Q: How does a small helical protein hold on to a surface that mixes greasy side chains with histidines and positive charges? The target is the DUF4158 domain-containing protein from Subtercola boreus.

Target sequence: MVHRLCSHKVRGDRNRLGFSLQLVTARHLGTFLEDPLDVPNAVVEHMAAQVGVAEPSCVNGYLDRRATRFEHQAEIAEVYGYVSYASAEAEMIDWLDGQAWTTGDQPKPLFYAAVGWLRARRVLLPGVTTLRDEVASVRKKAETRRSSPWTWCI

Starting minibinder: DYVDEVLEDLIVRFYLEAILRHRYLRVDGSPEARKRSKELLEELAQAIKDGDEEAGEKAFKEFLEL

This is the structural model for those sequences.
Amino acid sequence: MVHRLCSHKVRGDRNRLGFSLQLVTARHLGTFLEDPLDVPNAVVEHMAAQVGVAEPSCVNGYLDRRATRFEHQAEIAEVYGYVSYASAEAEMIDWLDGQAWTTGDQPKPLFYAAVGWLRARRVLLPGVTTLRDEVASVRKKAETRRSSPWTWCI
Amino acid sequence: DYVDEVLEDLIVRFYLEAILRHRYLRVDGSPEARKRSKELLEELAQAIKDGDEEAGEKAFKEFLEL
């Protein structure tokens, strides 16, 4: 009973649950996970209940077709209006430049400001190291401009 | 429909947002902060399992102070 009914339903249920996990990840983490199933079982079970999937373990086959993950990511981005980091990077840098002189030597407040700015615009977050390095670069540029002889010669 | 926020849940939101902050602590955080953040992520996962929104909010607020 359970195996036959679950197997028949699994293909639809599997994709429905996998899509929902990627959607909630984009919405609340701000980007897609490299492995969309790399979340606690409690989260998977909770989402399965919300989307009407009786057997959450069916999602374990979600990644069997490599293309499915990327097709769902593209659909989520198109339908919900997420854009690439590359498309917003320059505007973020300009905004952060205005913020940089208030943060001192600790990058934590500027990093969180960058995350907040990107998420508010539905920009998919880059890797943490990429964003940290960008924030550090913005801080270095601000420090260099303050120390420039040309700034003092105006 | 996928356009609507049919999948919204406060405790799941707290957990996923905490993951992002935990990854930052892995790069720039102290060993003590990283250890505490991992414990708090476990508390958030337990709150999801229990359906305990108050416990989840409390753990997330502590996470924000790390």
């Amino acid at each position: 009973m359970v195996h036959r009914l679950c197997s028949h339903k699994v293909r639809g249920d599997r994709n429905r649950l996998g899509f929902s996990l990627q959607l909630v990840t984009a919405r609340h983490l701000g980007t897609f996970l490299e492995d969309p199933l790399d979340v606690p079982n409690a989260v998977v079970e909770h989402m399965a209940a919300q989307v009407g999937v009786a057997e959450p373990s069916c999602v374990n086959g979600y990644l069997d077709r490599r293309a499915t993950r990327f097709e769902h990511q593209a659909e989520i981005a198109e339908v919900y209006g997420y854009v690439s980091y590359a498309s917003a990077e320059a505007e973020m840098i300009d905004w952060l430049d205005g913020q940089a002189w208030t943060t001192g030597d600790q990058p934590k407040p500027l990093f969180y400001a960058a995350v907040g700015w990107l998420r508010a615009r539905r920009v998919l977050l880059p890797g943490v190291t990429t964003l940290r390095d960008e924030v550090a670069s913005v801080r270095k540029k601000a420090e260099t401009r303050r120390s420039s002889p040309w700034t003092w010669c105006i | 429909d996928y356009v609507d926020e049919v999948l919204e849940d406060l405790i799941v939101r707290f957990y996923l947002e905490a993951i992002l902050r935990h990854r930052y602590l892995r790069v720039d955080g102290s060993p003590e902060a990283r250890k505490r953040s991992k414990e708090l992520l476990e508390e958030l996962a337990q709150a999801i399992k229990d359906g305990d929104e108050e416990a989840g909010e409390k753990a997330f607020k502590e996470f924000l102070e790390l």

A: It has to cover the nonpolar patches while leaving polar groups with partners or water. All structures and binding effects here are computed predictions, not measurements. Each step is compared with the parent sequence, the best design so far.

Q: What does K49R do, in the binder's third helix?

A: Computed binding goes down. Lys49 only grazes the target's Ala42, and with arginine the complex has no reliable predicted arrangement. So faint a contact does not explain the loss.

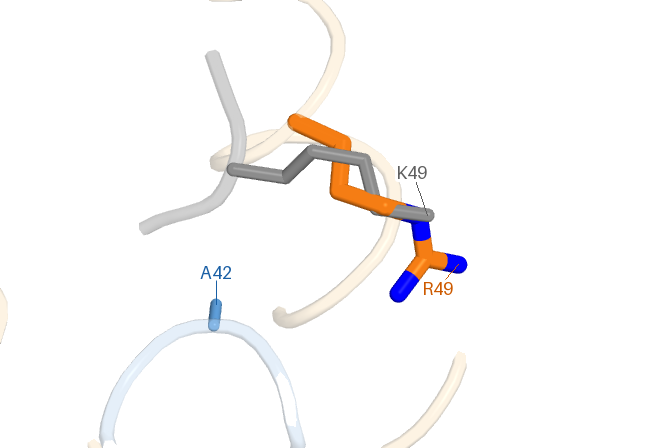
K49R beside the target's Ala42, with the old side chain gray, the new one orange and target residues blue. In every panel, a dashed line is a polar contact in that particular model; the text counts only contacts that most of the models share.

Q: And A45Q, in the same helix?

A: Computed binding goes down here too. Ala45 lies at the edge of the target's Ala42. Glutamine is longer and polar, but the variant cannot be placed confidently, so the cause is unclear.

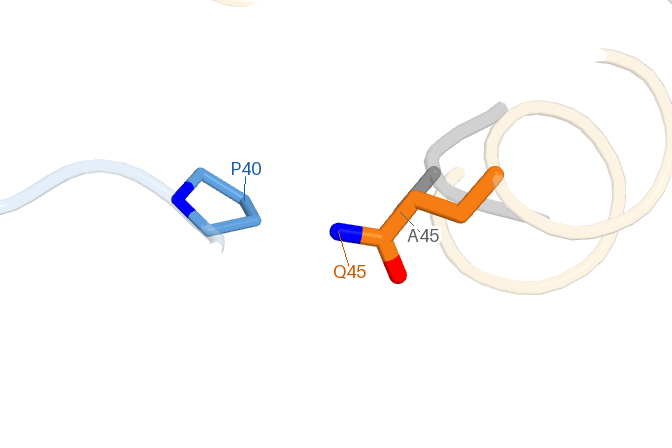
A45Q near the target's Pro40, with the variant laid onto the earlier pose.

Q: What about L16F, in the second helix?

A: Computed binding goes up sharply. Leu16 rests against the target's Val24 and His28; phenylalanine keeps both and also reaches Thr25, Leu29, Val39 and Val43. The broad ring probably fills a mostly nonpolar hollow that leucine leaves partly empty. The binder's Tyr24 also gains contacts, while Glu17 and Val27 lose some packing. L16F enters the parent sequence.

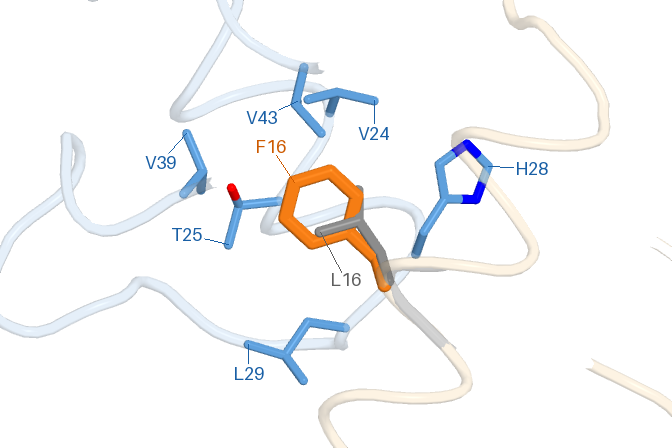
L16F among the target's Val24, Thr25, His28, Leu29, Val39 and Val43.

Q: How do R23V, D28Y and A45M fare together?

A: They send computed binding down. Val23 still meets the target's Val128, and Met45 still meets Pro40. Asp28 only brushes the target's Arg132, whereas Tyr28 lies against Pro107, Lys108 and Phe111. Elsewhere the binder gains some contacts but loses those of Leu20 with Val115, Arg21 with Tyr112 and Tyr24 with Lys108. The new ring may compete with its neighbours, though no single change can be blamed.

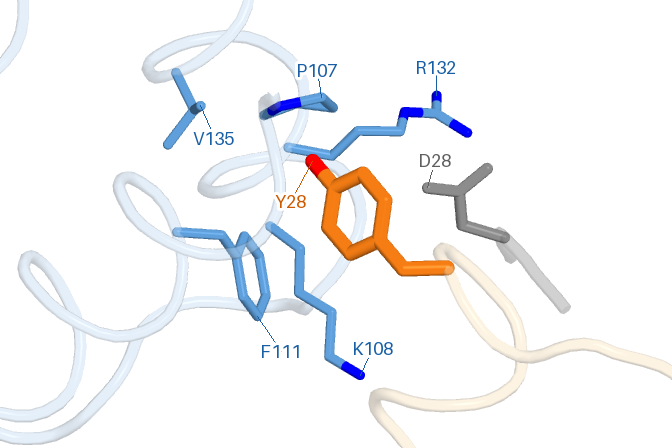
D28Y with the target's Pro107, Lys108, Phe111 and Arg132.

Q: What follows from D9E, in the first connecting loop, with Y15F and F16Y?

A: Computed binding goes down, and the binder shifts. Glu9 loses the hold that aspartate has on the target's His46, and Phe15 trades Val43 for Val39 while keeping Pro40. Tyr16 hydrogen-bonds to the target's Thr25 but gives up Leu29, Val39 and Val43. A hydroxyl may be unwelcome in that greasy hollow, although this step does not isolate it.

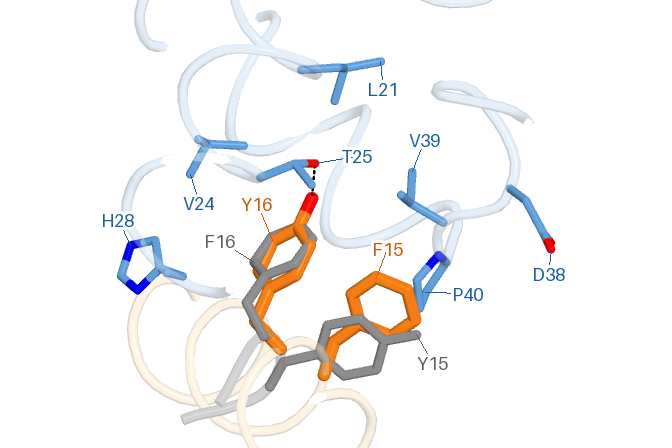
F16Y and Y15F near the target's Val24, Thr25, His28, Val39 and Pro40.

Q: Does V3I, in the first helix, make a difference?

A: Computed binding stays about level. Val3 has no lasting partner, and the longer isoleucine reaches the target's Leu23. That extra touch seems too peripheral to matter, and valine stays.

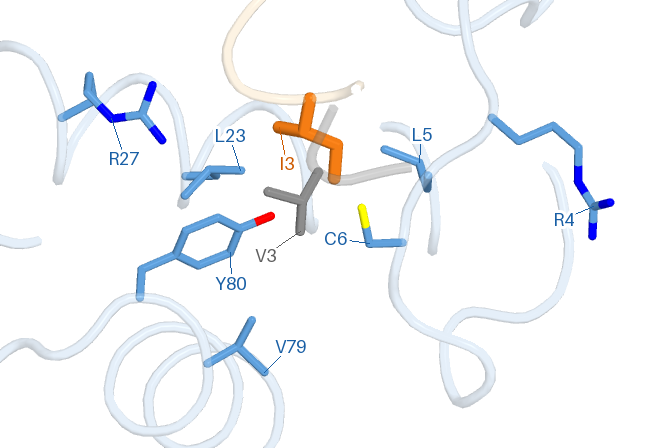
V3I near the target's Leu23, Arg27 and Tyr80.

Q: What happens with V3P, Y15W and Y24Q?

A: Computed binding goes down steeply. Position 3 stays off the target, and Trp15 keeps tyrosine's partners, Pro40 and Val43. Tyr24 spreads across the target's Lys108, Phe111, Tyr112 and Val128, but glutamine retains only Phe111. The binder's Val12 and Arg23 lose contacts too. Removing the ring is a plausible cause, though proline could also disturb the first helix.

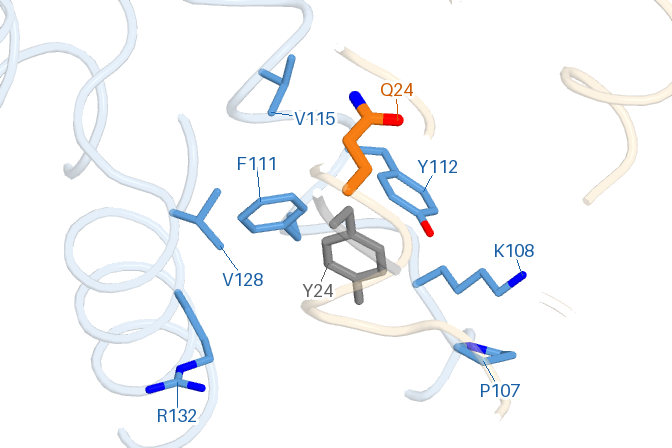
Y24Q beside the target's Lys108, Phe111, Tyr112 and Val128.

Q: What does K49R do now that the parent sequence carries Phe16?

A: This time computed binding barely moves. Where lysine skims the target's Ala42, arginine settles against it and forms a salt bridge with the target's Glu45. Exposed charge pairs often add little, because water already satisfies both partners. Lysine is retained.

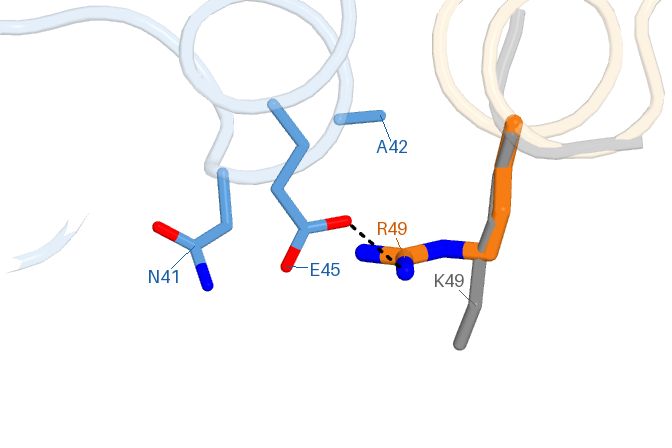
K49R with the target's Asn41, Ala42 and Glu45.

Q: And V6L, back in the first helix?

A: Computed binding is about the same. Val6 makes no persistent contact, while leucine reaches the target's Gln50, and the binder's Val27 regains packing against Arg132. Leaning on a polar side chain presumably buries little greasy surface. The change is not kept.

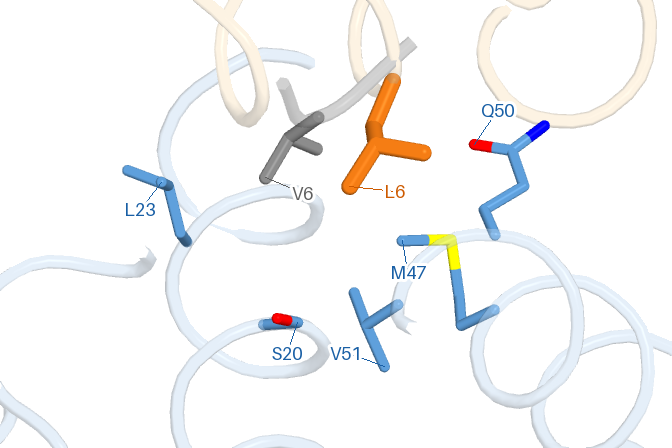
V6L near the target's Leu23, Met47 and Gln50.

Q: What about Y15F on its own?

A: It leaves computed binding essentially unchanged. Both rings lie against the target's Pro40 and Val43, so the hydroxyl appears dispensable. This suggests that the earlier loss with D9E and F16Y involves those changes. Tyrosine remains.

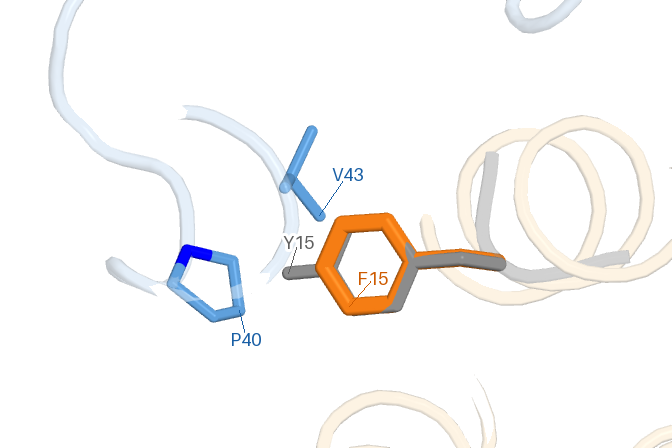
Y15F against the target's Pro40 and Val43.

Q: What comes of Y2A, at the binder's amino end?

A: Computed binding holds steady. Neither tyrosine nor alanine engages the target consistently, so this ring seems to contribute little. The parent sequence stands.

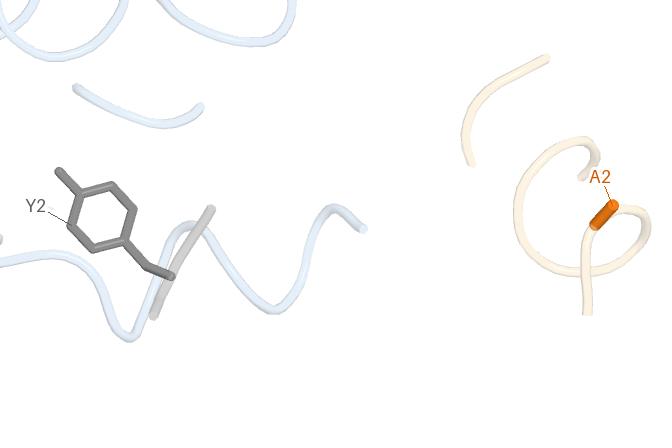
Y2A, with the old binder laid onto the new pose and no target residue close enough to draw.

Q: How about Y2S with V12L and V27I, the latter two in the second helix?

A: Computed binding goes up. Ser2 just skirts the target's Gln50, where tyrosine has no regular partner. Leu12 keeps valine's contact with His46 and adds the target's Val43. Val27 has a backbone hydrogen bond to the target's Arg132, while Ile27 nestles against Val128 and Arg132. Slightly larger nonpolar side chains may tighten both ends of the helix, but the credit belongs to the set. All three join the parent sequence.

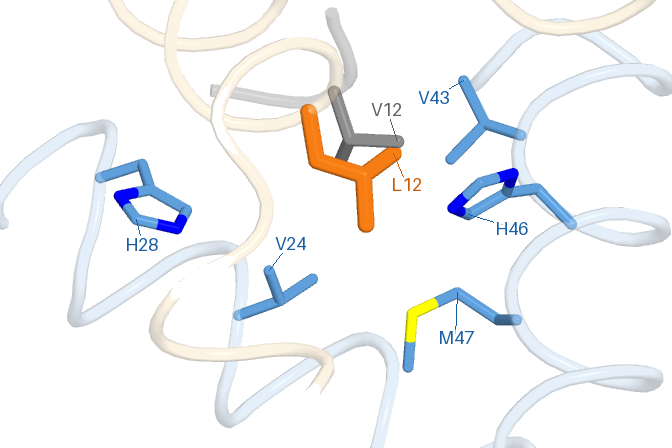
V12L among the target's Val24, His28, Val43, His46 and Met47.

Q: What is the effect of E5R, V6L and, in the third helix, I48V?

A: Computed binding goes down by a wide margin. In the parent sequence, Glu5 grazes the target's Gln50, Val6 now touches Met47 and Gln50, and Ile48 covers Ala42, Val43 and His46. The variant has no dependable placement, so its contacts cannot show what causes the drop.

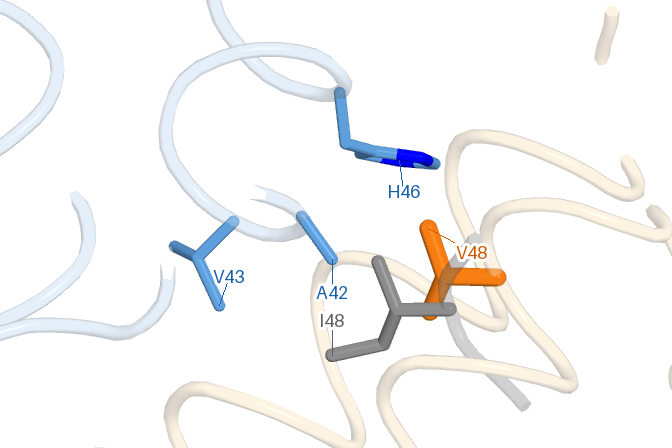
I48V by the target's Ala42, Val43 and His46, with the variant laid onto the earlier pose.

Q: And E5R alone?

A: Computed binding shows no real change. Arginine, like glutamate, hardly reaches the target's Gln50. Small additions elsewhere, including a hydrogen bond from the binder's Asp9 to Gln50, bring no clear benefit. This edge position seems to accept either charge, and glutamate stays.

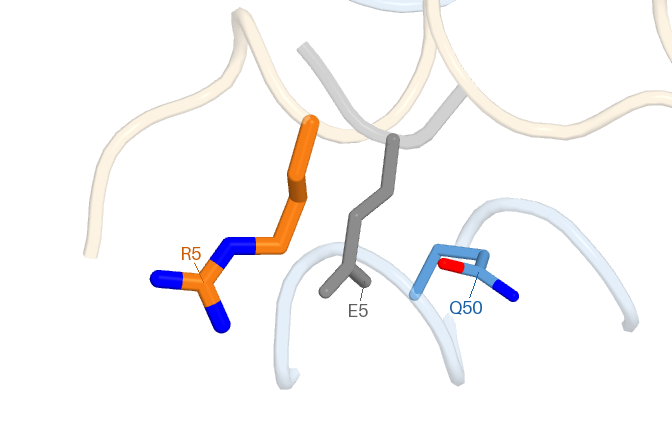
E5R beside the target's Gln50.

Q: What does K58R do, in the fourth helix?

A: Computed binding remains where it is. Neither side chain has a stable contact with the target, and the positive charge is preserved. It is not carried forward.

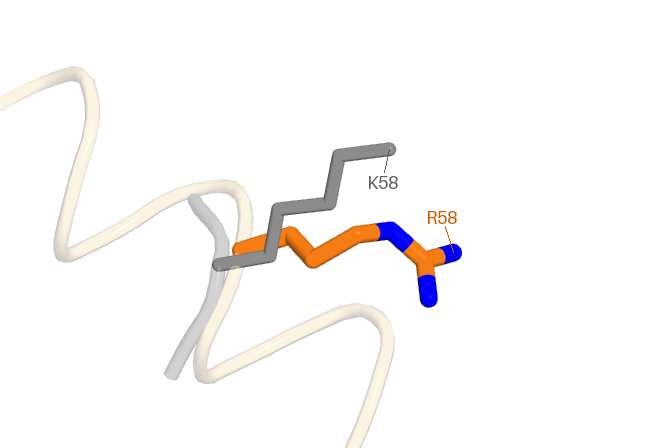
K58R, with no target residue near enough to draw.

Q: What about E17Q, I19V and A45V together?

A: Computed binding goes down a long way, and the binder moves. Neutral Gln17 loses glutamate's salt bridge with the target's Arg119. Val19 still meets Leu29, but Val45 leaves the target's Pro40 and only brushes Ala42. The binder's Leu12 and Tyr15 gain contacts, while Arg13 comes off His28 and Leu20 comes off Val115 and Leu125. The salt bridge may help position the helix, though the shorter residue at 19 or the bulkier one at 45 could also be responsible.

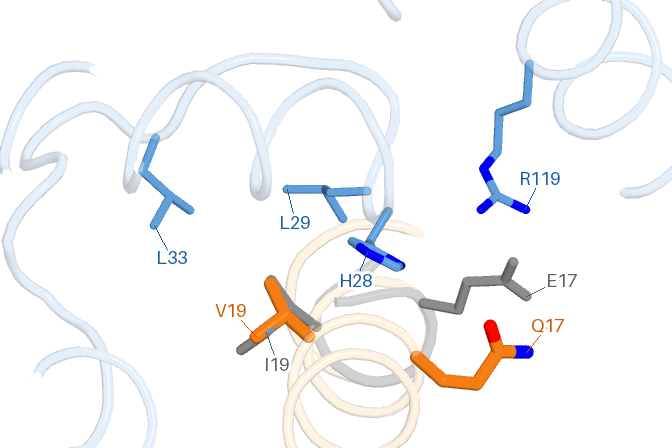
I19V and E17Q with the target's His28, Leu29, Leu33 and Arg119.

Q: And I48V alone?

A: Computed binding is little altered, and isoleucine stays. Valine covers the same target residues, Ala42, Val43 and His46, and the binder's Lys49 settles against Ala42. Since E5R is also tolerated alone, their joint loss with V6L may reflect the combination, or a poorer fit of Leu6 in this parent sequence than in the earlier one.

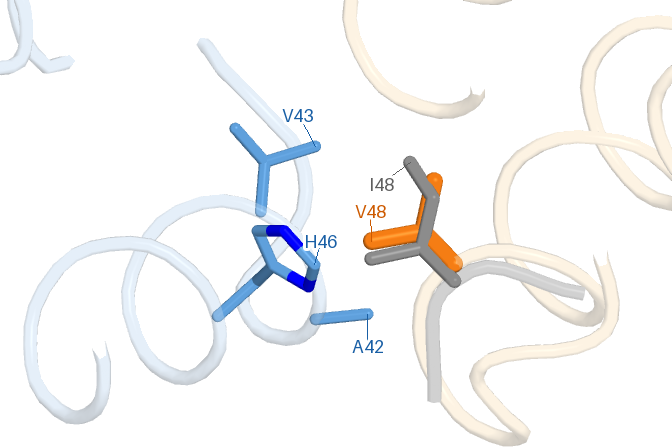
I48V against the target's Ala42, Val43 and His46.

Q: Which design comes out best overall?

A: The one carrying Y2S, V12L, L16F and V27I. Its computed binding is far above that of the start, and its interface is confidently predicted.

Final sequence: DSVDEVLEDLILRFYFEAILRHRYLRIDGSPEARKRSKELLEELAQAIKDGDEEAGEKAFKEFLEL

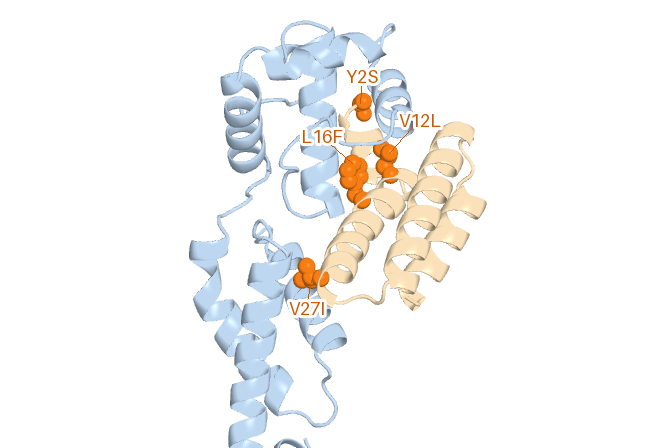
The final complex, with the target pale blue, the binder pale orange and side chains that differ from the start as orange spheres.

Q: So what does this target want from a binder?

A: The predictions favor a helix that lays nonpolar side chains along the site. The clearest preference is phenylalanine at binder position 16, among the target's Val24, Leu29, Val39 and Val43. Around it, the best design has leucine at 12, a ring at 15 against Pro40, and Ile19 and Leu20 on the target's Leu29, Val115 and Leu125. Further along, the binder's Tyr24 covers Lys108 and Phe111, and Ile27 meets Val128. From the flanking helices, Val6 and Leu7 reach the target's Met47 and Leu23, while isoleucine or valine at 48 covers Ala42 and Val43.

Acidic side chains complement the rim: the binder's Asp9, Glu17 and Asp28 pair with the target's His46, Arg119 and Arg132. Variants that replace these acids, add a hydroxyl at 16 or remove the ring at 24 all lower computed binding, though always alongside other changes. Position 45 seems best left small, since every variant that enlarges it fares worse. Extra contacts from positions 3 and 49 bring no predicted gain, and changes tolerated separately cannot be assumed to be tolerated together.